Minibinder variants against a SUEL-type lectin domain-containing protein

Target, a SUEL-type lectin domain-containing protein from Mesangiospermae: MMTWYKTTFKAPLRTNPVVVDLQGLGKGMAWVNGKSIGRYWPSYRAEEEEACDYRGSYNNNKCVTNCGKPTQRWYHVPRSFMDKDVNTLVLFEEFGGNPSGVNFQTVSVGSACANTNENHVLELSCHSKPISAIKFASYGDPKGTCGAFQKGTCEGANDALSILQNACVGKETCTIDVSEKTFGSSNCGKITKRLAVEIAC

Starting minibinder, 81 residues: GIEIAERFNLETGKGPRTVDVNANFEEENGDNKLVEITASVRDEATDRIVLERVYTGEELRKLTIRQALDLMQRIAIEVSQ

The two are predicted to dock like this:
């Protein structure tokens, strides 16, 4: 059954990316403040054997994965489509679904981490937010994985925490040359040195 | 090789969720090739994983690190609730 739905919402605070969850709907078209966010098909299930297509610009049809689960439920709403206060969502539903579960969400980066061998360039990003702090930094033989790093038995001569604070804090993205040039010579001997870093967004 | 991970926070009507997205790279001929992205969604109230996705394929190997970071954010948006 073809049906028009209209509702209002307040723009989520800040600049974080916004998505609308179109749960309960079948297939149709959506607009925010008269601007199209595209066609939706929240009930579509990707076949488990299909390869993902990540080429080109993002769109709802290219986010299909091979897991056999509903994958087209969430749709990006550009911040440029929204006003500060009251916004209007319009849906043209082709199958007659139930819009009562429709909601708006934000996704933000809380932290990021990396574990990288020497002689590589590392890039870390909080995307639309500045990096607020360096939670861990060690160049040498750090142990553990993201979220659970520990210093090892050796480190480069230069203070890795200070280097990363200067290079990254206050920036949305930072790029680090993971090398002896940056972090100084070490007493690690013949091992391949590694940088372990964790940042707060 | 190289591991990059990002932890995304979700504000949902069902409560707080965390999405951990991990990208793993293999070194080939001095280049870093993206070989796998995993995403897991944790319900903070119950401390349980409620959704997991694994992304593999030859198309990933063509991505730069910057493109991989952009993809990680797109995946986090896709799996958020």
């Amino acid at each position: 059954m073809m049906t028009w739905y209209k509702t209002t919402f307040k723009a989520p605070l800040r600049t974080n990316p916004v998505v609308v969850d179109l749960q309960g709907l079948g297939k149709g078209m959506a607009w925010v403040n008269g601007k199209s966010i595209g066609r939706y098909w929240p009930s579509y299930r990707a076949e488990e054997e299909e390869a993902c297509d990540y080429r080109g610009s993002y769109n709802n049809n290219k986010c299909v994965t091979n897991c056999g689960k509903p994958t087209q439920r969430w749709y990006h709403v550009p911040r440029s489509f929204m006003d500060k206060d009251v916004n209007t969502l319009v849906l043209f539903e082709e199958f007659g679904g139930n819009p009562s579960g429709v909601n708006f969400q934000t996704v933000s980066v809380g932290s990021a981490c990396a574990n990288t061998n020497e002689n590589h360039v590392l890039e870390l990003s909080c995307h639309s937010k500045p990096i607020s702090a360096i939670k861990f930094a060690s160049y040498g033989d750090p142990k553990g994985t993201c979220g659970a790093f520990q210093k090892g038995t050796c480190e480069g001569a230069n203070d890795a925490l200070s280097i990363l604070q200067n290079a990254c804090v206050g920036k949305e993205t930072c790029t680090i040359d993971v090398s002896e040039k940056t972090f100084g010579s070490s007493n690690c001997g013949k091992i391949t040195k590694r940088l372990a870093v964790e940042i707060a967004c | 090789g190289i591991e990059i991970a990002e932890r995304f926070n979700l504000e949902t009507g069902k409560g707080p969720r965390t999405v951990d997205v991990n990208a793993n790279f293999e070194e080939e001929n001095g280049d870093n090739k993206l070989v796998e992205i995993t995403a897991s969604v944790r319900d903070e109230a119950t401390d349980r994983i409620v959704l997991e996705r694994v992304y593999t394929g030859e198309e990933l190997r063509k991505l730069t690190i910057r493109q991989a970071l952009d993809l990680m954010q797109r995946i986090a948006i896709e799996v958020s609730q």

The binder's first strand pairs, backbone to backbone, with the target strand running from Thr106 to Asn115. The binder's second helix lies across target Val19, Trp74, Glu123 and His127. All structures and verdicts on binding here come from computed predictions of the interface, and none has been checked by experiment. Each mutant is built on and compared with the incumbent, the best design so far. Residues belong to the binder unless marked as the target's.

The pair p.Ile2Met and p.Leu10Ala is likely a large setback. In the starting design's first strand, Ile2 rests against target Thr116 and His120, while Leu10 grazes target Thr106 and Val107. The mutant cannot be placed reliably on the target, so there are no new contacts to explain the loss, and neither mutation can be blamed alone.

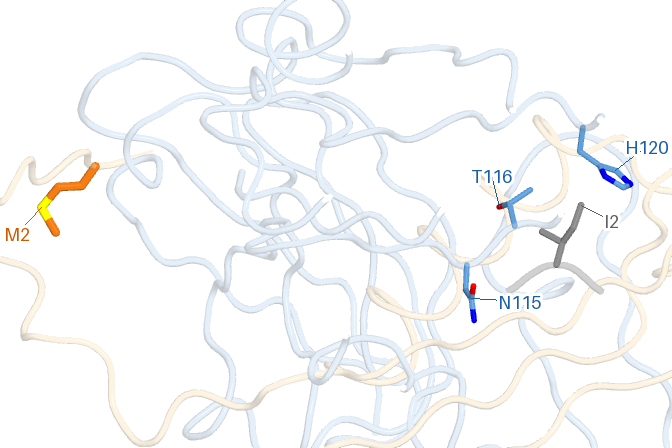
p.Ile2Met overlaid on the earlier pose, with the old side chain in gray, the new one in orange, and target Asn115, Thr116 and His120 in blue. Each close-up shows one of several predicted models, with close polar atoms joined by dashes; some don't hold up in repeat predictions, and the text doesn't count them.

Against the incumbent, p.Gln73Glu with p.Ser80Ala is predicted to leave binding about unchanged. In the second helix, Glu73 loses the glutamine's hydrogen bond to target His127 but still leans on that residue. Ala80 gives up only faint contacts with target Trp74, Gln105 and Val107. The hydrogen bond therefore appears dispensable.

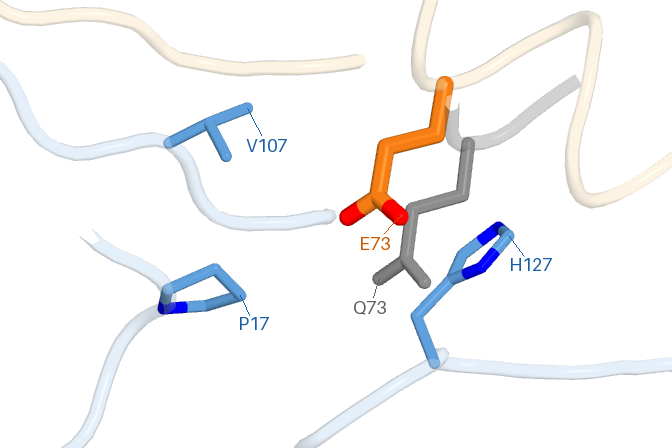
p.Gln73Glu with target Pro17, Val107 and His127.

Alone, p.Leu10Ala likely makes the binder tighter, and this mutant becomes the incumbent. Alanine skims target Thr106 and Val107 much as leucine did, so the local contacts do not explain the gain. The pose shifts, and the smaller side chain may let the binder settle differently.

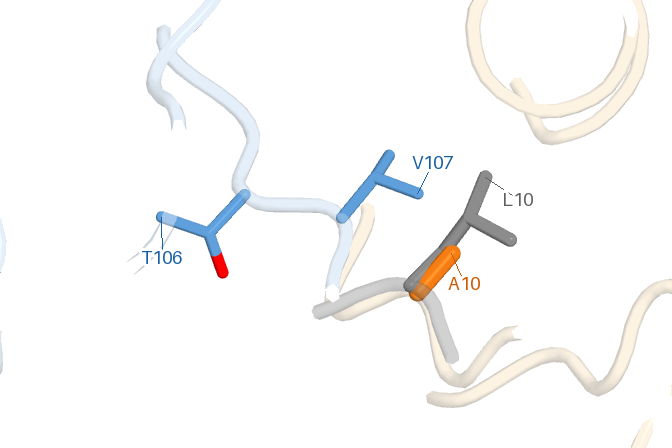
p.Leu10Ala with target Thr106 and Val107.

The mutation p.Val54Thr is likely a major setback. Val54, in the fourth strand, only brushes target Cys63 and Val64, yet the mutant has no dependable pose. Threonine keeps valine's branched shape but replaces a methyl with a hydroxyl, which may disturb nonpolar packing within the binder.

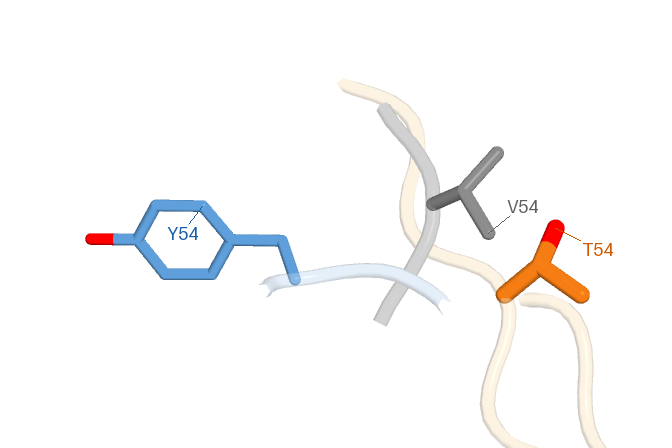
Binder p.Val54Thr with target Tyr54.

Against the incumbent, p.Glu52Leu is predicted to give a far poorer binder. Glu52, also in the fourth strand, has no lasting contact with the target, and the mutant's placement is uncertain. No lost interface contact accounts for this result.

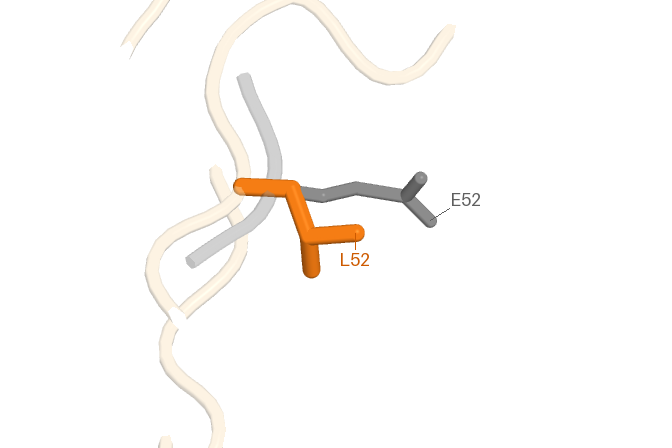
p.Glu52Leu overlaid on the earlier pose, with no target residue near enough to draw.

The mutation p.Leu71Tyr likely makes the binder neither tighter nor looser. Leu71 in the second helix does not engage the target, and the larger tyrosine just reaches target Val64. The pose moves and Gly1 gains a backbone hydrogen bond with target Asn117, but the incumbent stays.

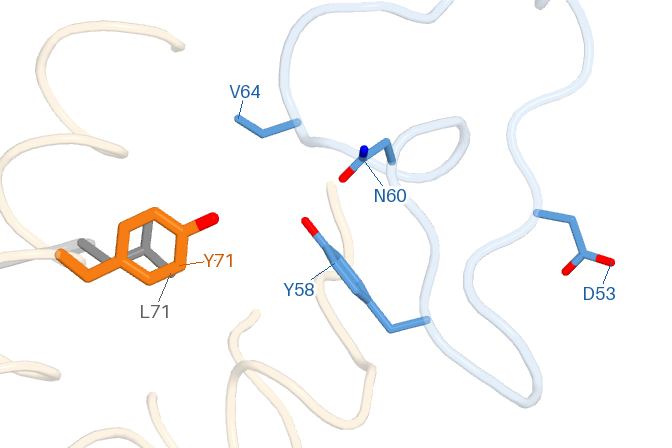
p.Leu71Tyr with target Asp53, Tyr58, Asn60 and Val64.

The mutation p.Gln73Asn is likely a severe setback. The incumbent's Gln73 lies against target His127, whereas the asparagine mutant yields no trustworthy pose. Asparagine keeps the amide but is one methylene shorter. Since glutamate was tolerated earlier, reach or helix-forming tendency seems to matter more here than the amide.

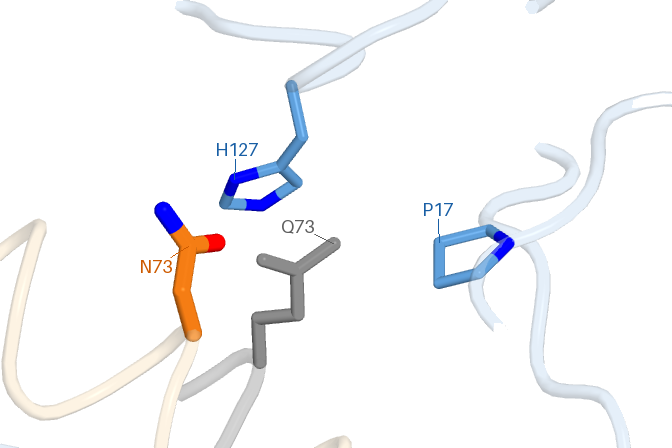
p.Gln73Asn overlaid on the earlier pose, with target Pro17 and His127.

Compared with the incumbent, p.Arg53Leu is predicted to leave a much poorer binder. This fourth-strand position trades glancing contacts with target Thr65 and Asn66 for one with target Cys63. The binder shifts, bringing Gln73 and Ile77 against target Pro17. Replacing a long, charged side chain with a hydrophobic one may favor a less suitable orientation.

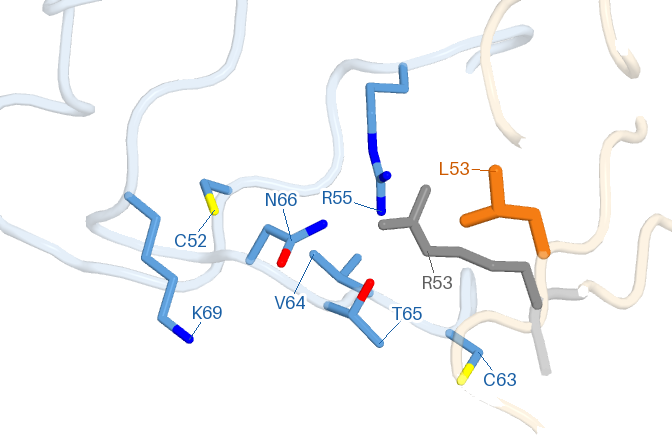
p.Arg53Leu with nearby target residues, including Cys63, Thr65 and Asn66.

Together, p.Gly13Pro and p.Arg74Gln likely make the binder tighter, and both are carried forward. Neither old residue holds a steady contact in the incumbent. In the shifted pose, Pro13 lightly meets target Asn103 and Phe104, Gln74 hydrogen-bonds to target Tyr54, and the Glu11 backbone gains a hydrogen bond to target Thr106. Proline may stiffen the loop after the first strand, and glutamine may offer a better-placed polar group on the helix, but their contributions cannot be separated.

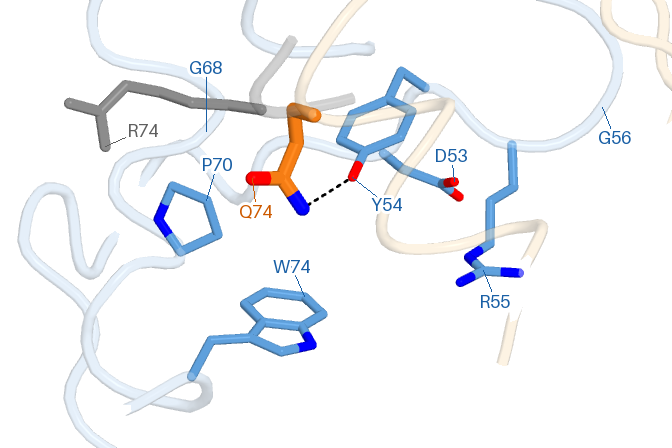
p.Arg74Gln with nearby target residues, including Tyr54, Arg55 and Trp74.

The mutation p.Tyr55Ile is likely a wash. Tyr55 in the fourth strand sits against target Tyr54, and isoleucine loses that contact. Meanwhile, Gln81 exchanges a hydrogen bond to target Arg73 for packing against target Gln105. The contact between the two tyrosines seems inessential.

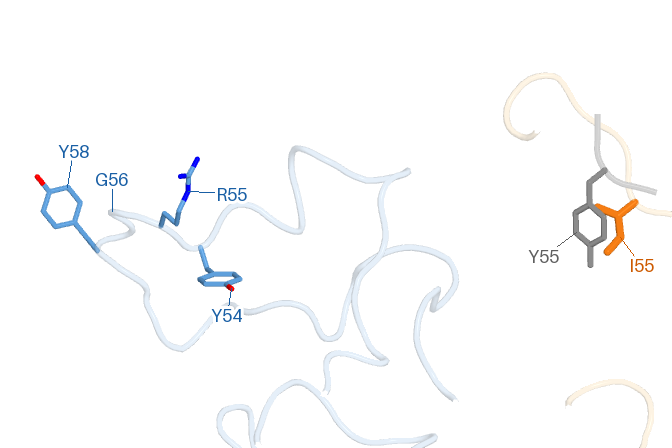
p.Tyr55Ile with target Tyr54, Arg55, Gly56 and Tyr58.

Against the incumbent, p.Ile2Met is predicted to give a better binder, and it is kept. Ile2 contacts target Thr116, while the longer, flexible methionine also reaches target Leu122. As the pose adjusts, the Gly1 backbone hydrogen-bonds to target Arg194, Glu3 hydrogen-bonds to target Asn115, and Ile4 meets target Ala114, although Glu11 loses its recently gained bond. Better nonpolar packing is a plausible reason, but it depends on context. Met2 and Ala10 fared very badly in the first mutant, which lacked Pro13 and Gln74.

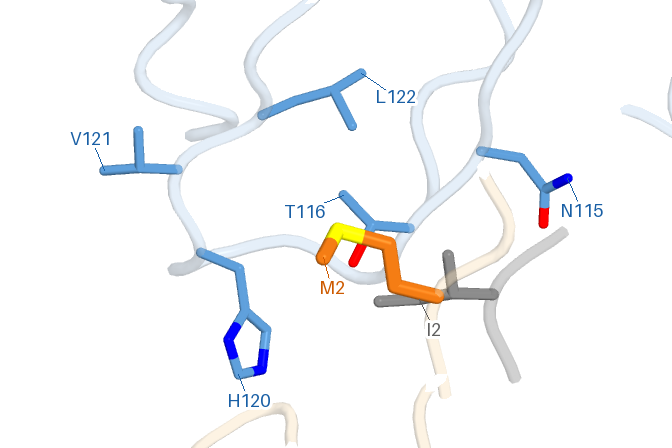
p.Ile2Met with target Asn115, Thr116, His120, Val121 and Leu122.

The pair p.Ile65Pro and p.Leu69Ile likely leaves binding neither tighter nor looser. Both original helix residues press against target Glu123; Ile69 keeps that contact and Pro65 drops it. Met2 loses target Leu122 and Ile4 loses target Ala114. In possible compensation, Glu3 hydrogen-bonds to the backbone of target Cys146, and Glu6 meets target Val109 and Ala112.

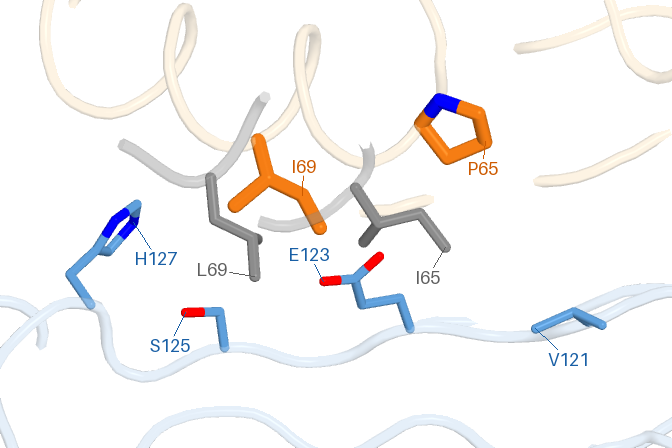
p.Ile65Pro and p.Leu69Ile with target Val121, Glu123, Ser125 and His127.

The mutation p.Thr56Tyr is likely a wash. Loop residue Thr56 grazes target Arg55, whereas tyrosine settles against target Cys63 in a shifted pose. Gln73 gains target Pro17, but Ile77 leaves target Trp74. The Glu11 salt bridge to target Arg14 and the Gln81 hydrogen bond to target Asp21 also go, so gains and losses appear to cancel.

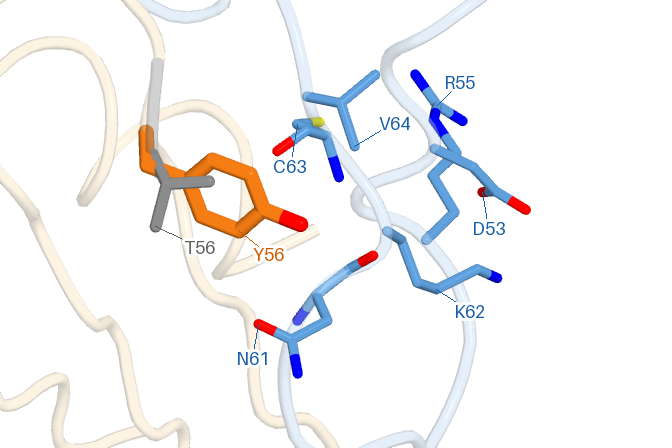
p.Thr56Tyr with nearby target residues, including Arg55, Cys63 and Val64.

Against the incumbent, p.Ala5Gly with p.Leu51Arg is predicted to leave binding much the same. Gly5 retains backbone pairing with target Cys113 but, lacking a methyl, loses contact with target Cys146. Neither residue at position 51 engages the target. The contacts of Ile4, Glu11 and Gln81 with target Ala114, Arg14 and Asp21, respectively, also lapse. At position 5, the backbone seems to matter more than the methyl.

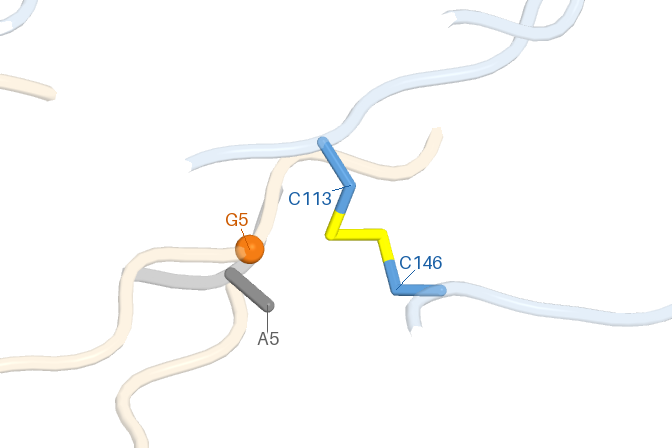
p.Ala5Gly with target Cys113 and Cys146.

Combining p.Asn9Thr and p.Thr56Lys likely makes the binder no tighter and no looser. Thr9 preserves the backbone hydrogen bonding with target Ser108, which needs no particular side chain. Lys56 loses only a marginal contact with target Arg55.

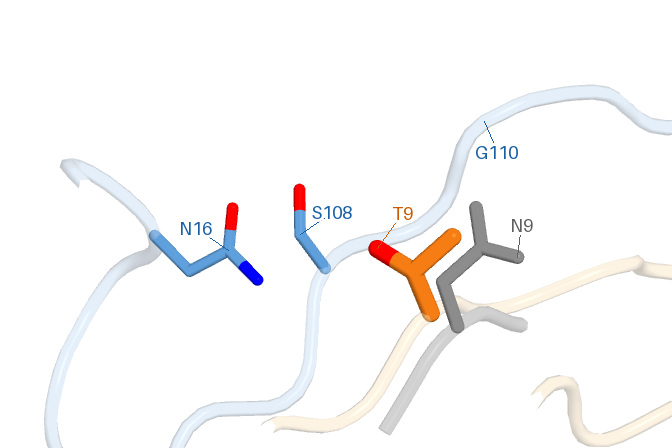
p.Asn9Thr with target Asn16, Ser108 and Gly110.

The pair p.Met2Val and p.Ile77Asp is likely a setback. The shorter Val2 keeps target Thr116 but misses target Leu122. Ile77 covers a hydrophobic patch of target Val19, Trp74 and Val107, whereas Asp77 only skirts target Gln105 and Val107. Gly1 and Asn32 lose hydrogen bonds and Ile4 loses some packing, though Glu6 gains target Ala112. A carboxylate probably suits the nonpolar patch poorly, but either mutation could be responsible.

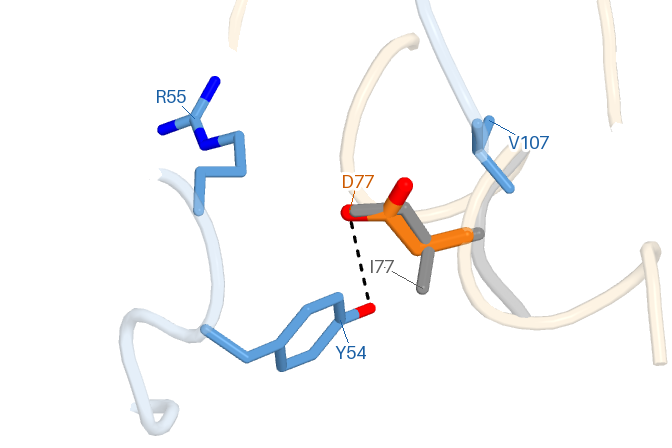
p.Ile77Asp with target Tyr54, Arg55 and Val107, the old binder overlaid on the new pose.

Against the incumbent, p.Glu3Phe with p.Ser80Arg is predicted to give a poorer binder. Phe3 keeps backbone pairing with target Asn115 and spreads over target Ala114, Asn115, Cys146 and Phe149, but forfeits glutamate's side-chain hydrogen bond. Ser80 scarcely reaches target Val107, whereas Arg80 lies across target Val19, Trp74 and Gln105, hydrogen-bonding to the last. Pro13 also meets target Gln105, while Ile4 and Ala5 lose packing and Glu11 loses its salt bridge. The added bulk may unsettle the first strand's fit, though neither mutation is tested alone.

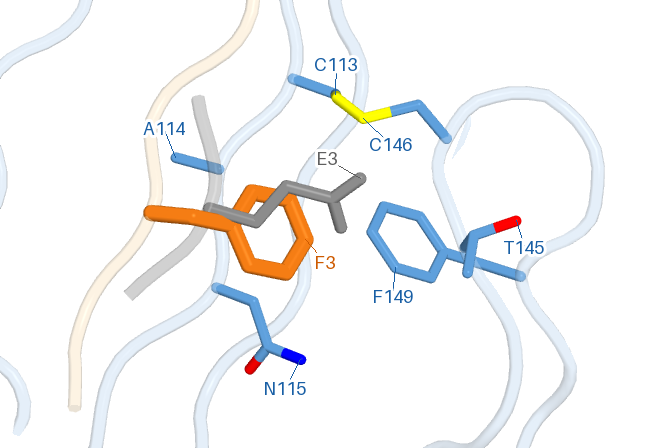
p.Glu3Phe with nearby target residues, including Ala114, Asn115, Cys146 and Phe149.

The best design of the series carries p.Ile2Met, p.Leu10Ala, p.Gly13Pro and p.Arg74Gln. It is predicted to bind far better than the start, and its interface is modelled with confidence.

Final sequence: GMEIAERFNAETPKGPRTVDVNANFEEENGDNKLVEITASVRDEATDRIVLERVYTGEELRKLTIRQALDLMQQIAIEVSQ

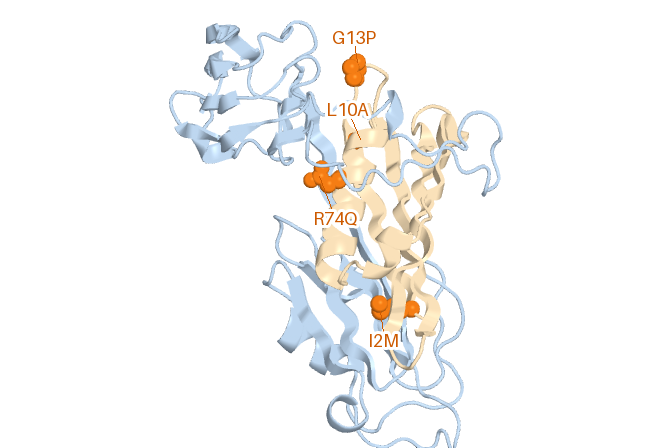
The whole final complex, with the target in pale blue, the binder in pale orange, and side chains that differ from the start as orange spheres.

The predictions favor a binder whose first strand pairs with the target through the backbones of positions 3, 5, 7, 9 and 11. Along it, they favor nonpolar side chains: Met2 and Ile4 around target Leu122, and Phe8 over target Val107 to Val109. Polar partners complete this edge, with Glu3 at target Asn115, Glu6 at target His127, Glu11 at target Arg14, and Glu27 and Asn32 at target His120. A small residue suits position 10, and the benefit of Met2 appears only with Pro13 and Gln74 present.

On the second helix, the favored arrangement places Arg66 in a salt bridge with target Glu123, an aliphatic residue at 69, a side chain of glutamine's length at 73 against target His127, and probably a hydrophobic one at 77. The predictions argue against Asn73 and against Leu52, Leu53 or Thr54, even though those fourth-strand positions hardly meet the target. They also disfavor Val2 combined with Asp77, and the bulky pairing of Phe3 with Arg80.